The target was an ankyrin repeat domain-containing protein from Actinoplanes.

Target sequence: MGDAYLAHHAVEMGDLESLREEIANGADIEAVLGNISLLQHALDVEISGIHGGHGMHVDLTALVLAAGADPFRKTGWNEISAVEMAEEGGHWLAVALFRAWGHRDS

Starting nanobody binder, numbered sequentially along the chain: QVQLQESGGGLVQPGGSLRLSCIASGRGANFDAYGWFRQVPGKERTFVSGIYGYRSLTYYVNSVKGRFTISRDRAKNTVYLQMNSLKPEDTAVYYCAAQRLDDPTDYWGQGTQVTVSS

Structure prediction before any mutation:
């Protein structure tokens, strides 16, 4: 059985293989742990990378989104969505991805 | 057995500063997220600022952006809220909240009064 805690840890470490394994094993993709969703956690890592001069990467976010995470769901104490978080963090590639995803469902 | 203790509240003049502290103690006090909330009598408790994740991502409500700064000292299990340029509308009881990564339970302190007299 997949573990939401281990999925969050894999995201923190940038470990795509471990993340893929936990998702395949049925981790709860929408679990909010430590006041953030898995999708928000992926964005936090990627946005930190952008601001740290390590380039814009979207691989963690894309994997979590493909697993069925809702980028428009507002979570945590500040009730912010992944889309809003990506916009504020300047992660324009993730924003583009989320908007394309949302258009497919409407 | 987890306890959160706020301190640093008090009476200040408009334009003044206060620094709130929230010390987490007890077994299981290894929190991944901290937040400050405030409550005015007769109204619901509202989010002010939060800090979470290993990278200490911070968020602020717009009314305090640029005036308040949240920070943490992991070695002391303490989170701080530096409040500058205080206004009468900042008058409230301020509560510390915390959450662990492996447990969705919100933990709350007892609150500390901040009064900004006009």
């Amino acid at each position: 059985m997949g573990d939401a805690y281990l999925a969050h840890h894999a995201v923190e470490m940038g470990d795509l293989e471990s993340l893929r394994e936990e998702i395949a094993n049925g981790a709860d993709i929408e679990a909010v742990l430590g006041n953030i969703s898995l999708l928000q956690h992926a964005l936090d890592v990627e946005i930190s990378g952008i601001h740290g001069g390590h380039g814009m990467h979207v691989d963690l976010t894309a994997l979590v989104l493909a697993a069925g995470a809702d980028p428009f769901r507002k979570t945590g104490w500040n009730e912010i969505s992944a889309v809003e978080m990506a916009e504020e963090g300047g992660h324009w590639l993730a924003v583009a991805l989320f908007r394309a995803w949302g258009h497919r469902d409407s | 057995q987890v306890q959160l203790q706020e301190s640093g509240g008090g009476l200040v003049q408009p334009g003044g500063s206060l620094r709130l502290s929230c010390i987490a103690s007890g077994r299981g006090a290894n929190f991944d997220a901290y937040g400050w909330f405030r409550q005015v009598p007769g109204k619901e408790r509202t989010f002010v600022s939060g800090i979470y994740g290993y990278r200490s991502l911070t968020y602020y409500v717009n009314s305090v952006k640029g005036r308040f700064t949240i920070s943490r000292d992991r070695a002391k299990n303490t989170v701080y809220l530096q409040m500058n340029s205080l206004k009468p509308e900042d008058t409230a009881v301020y509560y510390c909240a915390a959450q662990r990564l492996d447990d969705p339970t919100d933990y709350w302190g007892q609150g500390t009064q901040v009064t900004v007299s006009s």

All structures and outcomes below were computed, and none rests on a binding measurement.

## Round 1

The binder received Y to I at position 52 and L to R at position 57 in CDR2, and D to S at position 103 in CDR3. Y52 had rested against target I36 and L57 against target D44 and M85, while D103 had no steady partner.

The variant far outperformed the start in silico and was kept. I52 met target N35, W77 and N78, and S103 grazed target L33. R57 formed a salt bridge with target D44 and hydrogen bonds to its backbone and to S48. Arginine probably suited this acidic, polar helix better than leucine, although no change was tested alone.

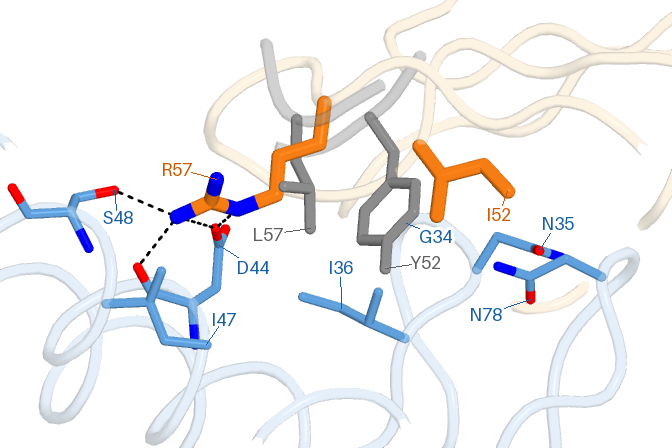
Y to I at position 52 and L to R at position 57 (old side chains gray, new orange), with target N35, I36, D44, S48 and N78 in blue. Throughout, dashed lines are the polar contacts of just the one model drawn; the text counts only contacts that most of the models share.

## Round 2

The changes were A to S at position 33 in CDR1 and Y to R at position 54 in CDR2. A33 had touched target G34 and W77, and Y54 target H8, E12 and H41.

The pair was expected neither to help nor to hurt, and was dropped. S33 hydrogen-bonded to the target G34 backbone, but binder G53 lost its bond there and R54 only brushed target E12. Gains and losses may have cancelled.

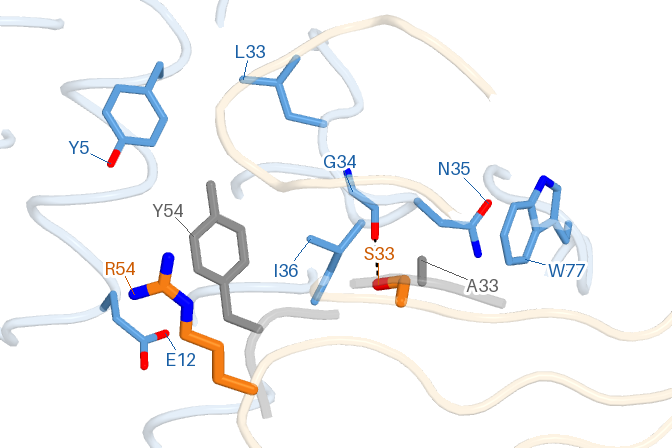
A to S at position 33 and Y to R at position 54, with target E12, G34 and W77.

## Round 3

G to H at position 35 in CDR1 accompanied Q to N at position 99 in CDR3. G35 had grazed target W77, while Q99 touched that ring and hydrogen-bonded to the target N35 backbone.

These changes were predicted to destabilize the complex greatly and were discarded. No reliable pose emerged. Histidine may have crowded W77, or the shorter asparagine may have fallen short of N35.

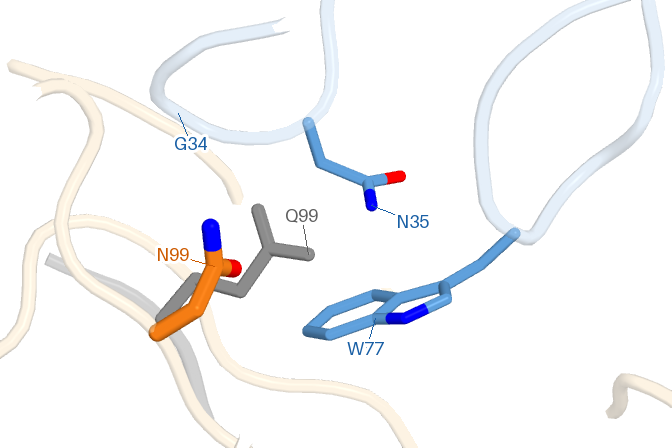
Q to N at position 99, overlaid on the earlier pose, with target G34, N35 and W77.

## Round 4

Two glycines were replaced: G to W at position 35, beside target W77, and G to S at position 53, whose backbone had bonded to target G34.

The variant underperformed severely in silico and was dropped. It could not be placed confidently, possibly because one or both sites lacked room for a side chain.

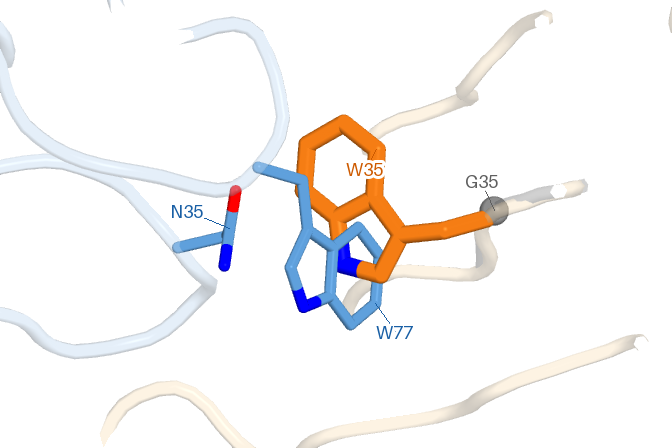
G to W at position 35, overlaid on the earlier pose, with target N35 and W77.

## Round 5

A to S at position 33 was paired with G to N at position 53. Both old residues had contacted target G34, and A33 also target W77.

The pair was expected to hurt greatly and was not kept. S33 again bonded to G34, whereas N53 found no lasting partner. Since S33 had appeared in the neutral round 2, losing the small, flexible glycine was the likelier cause.

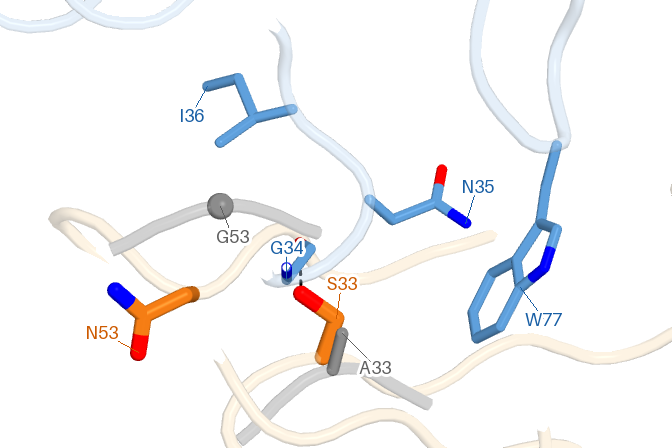
A to S at position 33 and G to N at position 53, with target G34 and W77.

## Round 6

This round combined Y to N at position 34 and Y to F at position 59. Y34 had lightly touched target W77, and Y59 target N78, I80 and M85.

The variant underperformed the best design so far in silico and was set aside. N34 still grazed W77 and F59 settled against N78, but binder I52 lost W77. Either the ring at 34 or the hydroxyl at 59 may have supported the fit.

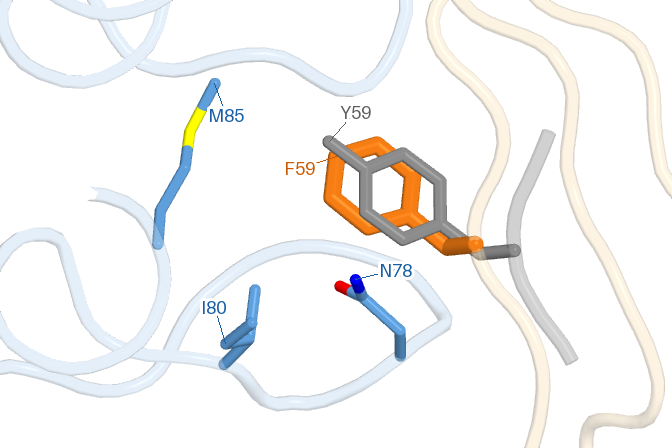
Y to F at position 59, with target N78, I80 and M85.

## Round 7

Next came R to T at position 57 and P to S at position 104. R57 had bonded to target D44 and S48, and P104 had skimmed target V32 and L33.

The changes were predicted to destabilize the complex and were dropped. T57 hydrogen-bonded to D44 but lacked the salt bridge and the S48 bond. S104 retained proline's light contacts, suggesting that the lost charge and reach at 57 mattered more.

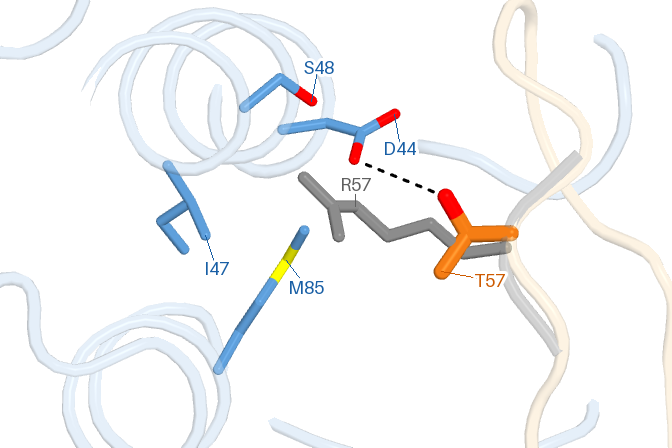
R to T at position 57, with target D44, I47, S48 and M85.

## Round 8

CDR1 received D to Y at position 32 and A to S at position 33. D32 had made no steady contact, and A33 had lain against target G34 and W77.

The pair was expected to help and was carried forward. Y32 hydrogen-bonded to target E12 and H41 and touched G34, whose backbone bonded to S33. Replacing a carboxylate with a longer hydrogen-bond donor plausibly suited the acidic E12, though serine may have contributed.

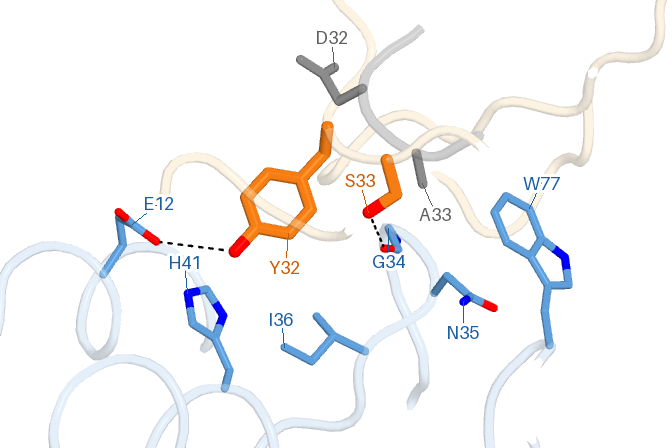
D to Y at position 32 and A to S at position 33, with target E12, G34, H41 and W77.

## Round 9

The changes were A to F at position 29 in CDR1 and S to G at position 56 in CDR2. Neither old residue had consistently touched the target.

Together they were predicted to stabilize the complex and were retained. The new residues made no steady contact either. Elsewhere, binder F31, Y54 and R55 gained packing against target Y5, H41 and E12, respectively, while binder Y32 lost target G34 and H41. The contacts did not clearly explain the gain, which may have reflected loop shape.

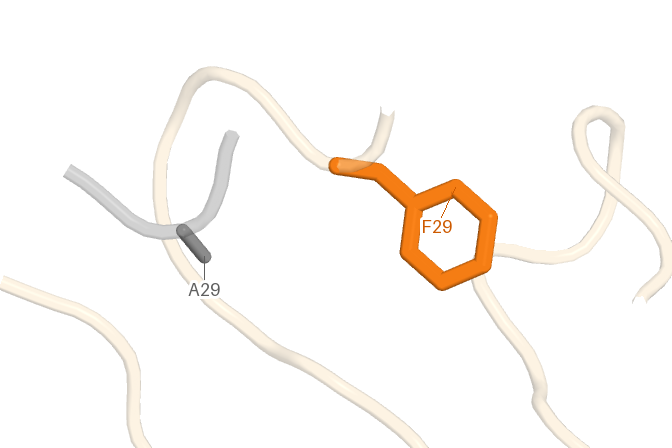
A to F at position 29, with the old binder overlaid on the new pose and no target residue close enough to draw.

## Round 10

Y to F at position 54 accompanied D to Q at position 102. Y54 had leaned on target E12 and H41, and D102 on target Y5.

In silico, the variant underperformed by a wide margin and was discarded. Both new residues kept those partners, and F54 added target Y5 and H8, but binder Q99 and S103 lost their bonds to the target G34 backbone. The extra packing apparently could not compensate.

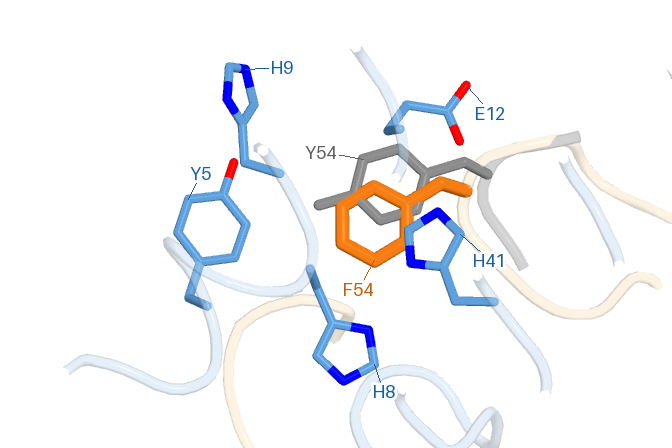
Y to F at position 54, with target Y5, H8, E12 and H41.

## Round 11

This round tested Y to R at position 54, D to E at position 102 and S to T at position 103. Y54 had contacted target E12 and H41, D102 target Y5, and S103 the target G34 backbone.

The set was expected to hurt and was dropped. R54 formed a salt bridge with E12 but left H41, E102 stayed on Y5, and T103 lacked the backbone hydrogen bond. Threonine's branching may have disturbed that pairing.

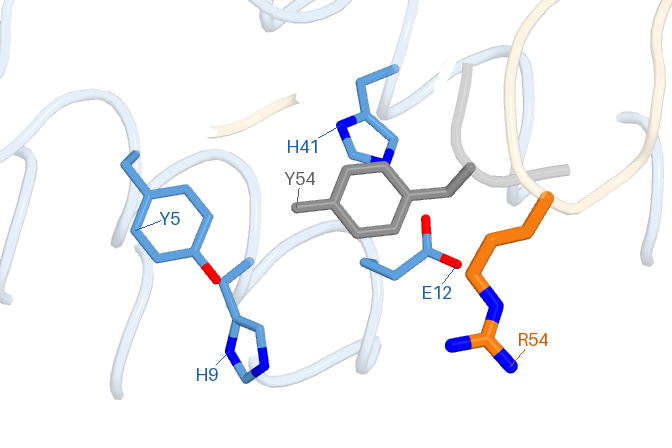
Y to R at position 54, with target Y5, H9, E12 and H41.

## Round 12

The binder received F to M at position 31, S to T at position 33 and Y to G at position 54. F31 had touched target Y5, S33 target G34 and W77, and Y54 target E12 and H41.

The combination was predicted to destabilize the complex strongly and was not kept. T33 preserved the G34 bond, but M31 and G54 had no steady partners. Removing two aromatic rings probably cost useful packing.

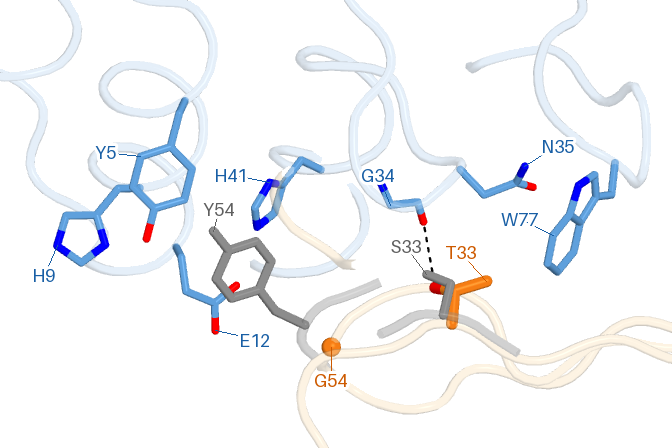
S to T at position 33 and Y to G at position 54, with target E12, G34, H41 and W77.

## Round 13

R to F at position 57 was joined by Y to N at position 59. R57 had engaged target D44, I47 and S48, and Y59 target N78 and I80.

The variant greatly underperformed in silico and was dropped. F57 lay against target I80 and M85, and N59 kept only N78. As in round 7, losing the D44 salt bridge was a likely contributor.

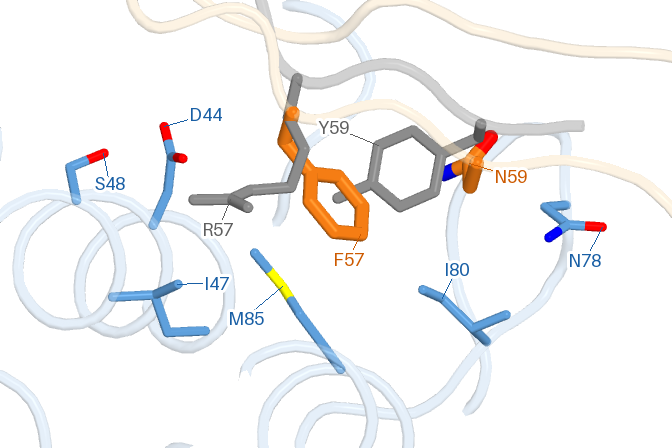
R to F at position 57 and Y to N at position 59, with target D44, S48, N78, I80 and M85.

## Round 14

The changes were G to D at position 35 and D to Y at position 106 in CDR3. G35 had brushed target W77, and D106 had hydrogen-bonded to it.

They were expected to hurt substantially and were discarded. No dependable pose was available to explain this, but added bulk or misplaced charge may have disrupted the pocket holding W77.

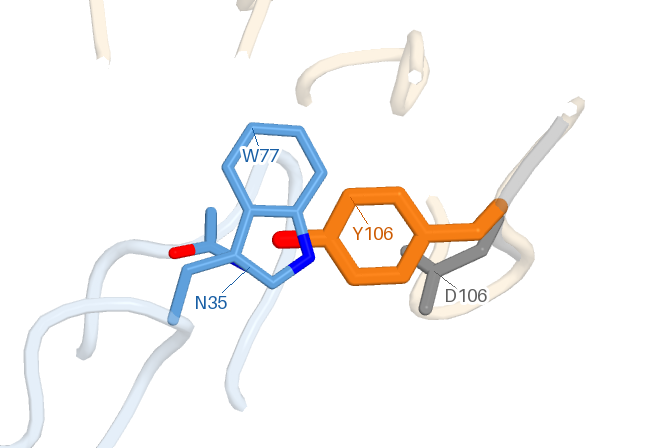
D to Y at position 106, overlaid on the earlier pose, with target N35 and W77.

## Round 15

This round combined G to Q at position 53, R to K at position 57 and S to Q at position 103. G53 had grazed target G34, S103 had bonded to it, and R57 had held target D44 and S48.

The set was predicted to destabilize the complex severely and was dropped. Its placement was uncertain. The glutamines may have crowded G34, and lysine, though positive, offers fewer hydrogen bonds than arginine.

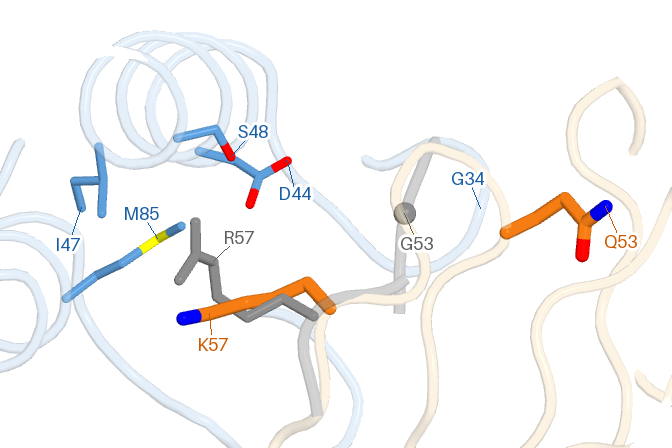
G to Q at position 53 and R to K at position 57, overlaid on the earlier pose, with target G34, D44 and S48.

## Round 16

The binder received S to Y at position 33, I to Y at position 52 and R to S at position 57. S33 had contacted target G34 and W77, I52 target N35 and W77, and R57 target D44, I47 and S48.

The variant far underperformed the best design so far in silico and was set aside. No trustworthy pose resulted. Two tyrosines may have overfilled the space near W77, while serine could not supply the salt bridge.

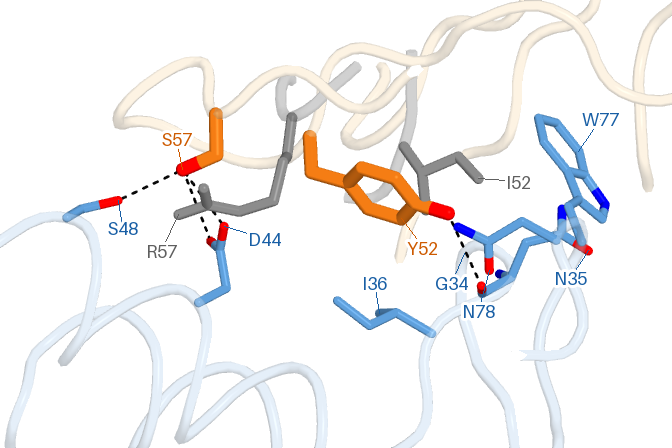
I to Y at position 52 and R to S at position 57, overlaid on the earlier pose, with target N35, D44, S48 and W77.

## Overall result

The best design came from round 9 and included the changes from rounds 1 and 8. It far outperformed the start in silico, with a confidently predicted interface.

Final sequence: QVQLQESGGGLVQPGGSLRLSCIASGRGFNFYSYGWFRQVPGKERTFVSGIIGYRGRTYYVNSVKGRFTISRDRAKNTVYLQMNSLKPEDTAVYYCAAQRLDSPTDYWGQGTQVTVSS

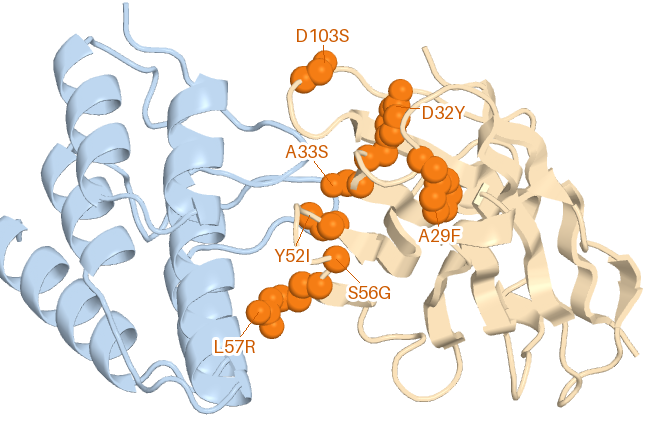
The whole final complex, with the target pale blue, the binder pale orange and side chains differing from the start as orange spheres.

The predictions favored a binder that surrounded target W77 with nonpolar F37, F47, I52 and A97 and offered it a hydrogen bond from D106. The backbone of target G34 and N35 called for hydrogen-bond partners, supplied by the side chains of binder S33 and Q99 and the backbones of R100 and S103. On the helices, binder arginines at 55 and 57 paired with acidic target E12 and D44. Aromatic binder residues completed the interface: F31 against target Y5, Y54 against E12 and H41, and Y59 against N78 and I80.

The predictions disfavored variants that replaced binder R57 or Y59, added side chains at glycines 35 or 53, or put more bulk around target W77, and no variant replacing binder Y54 came out ahead. Because every round combined changes, these single-position preferences remained inferences.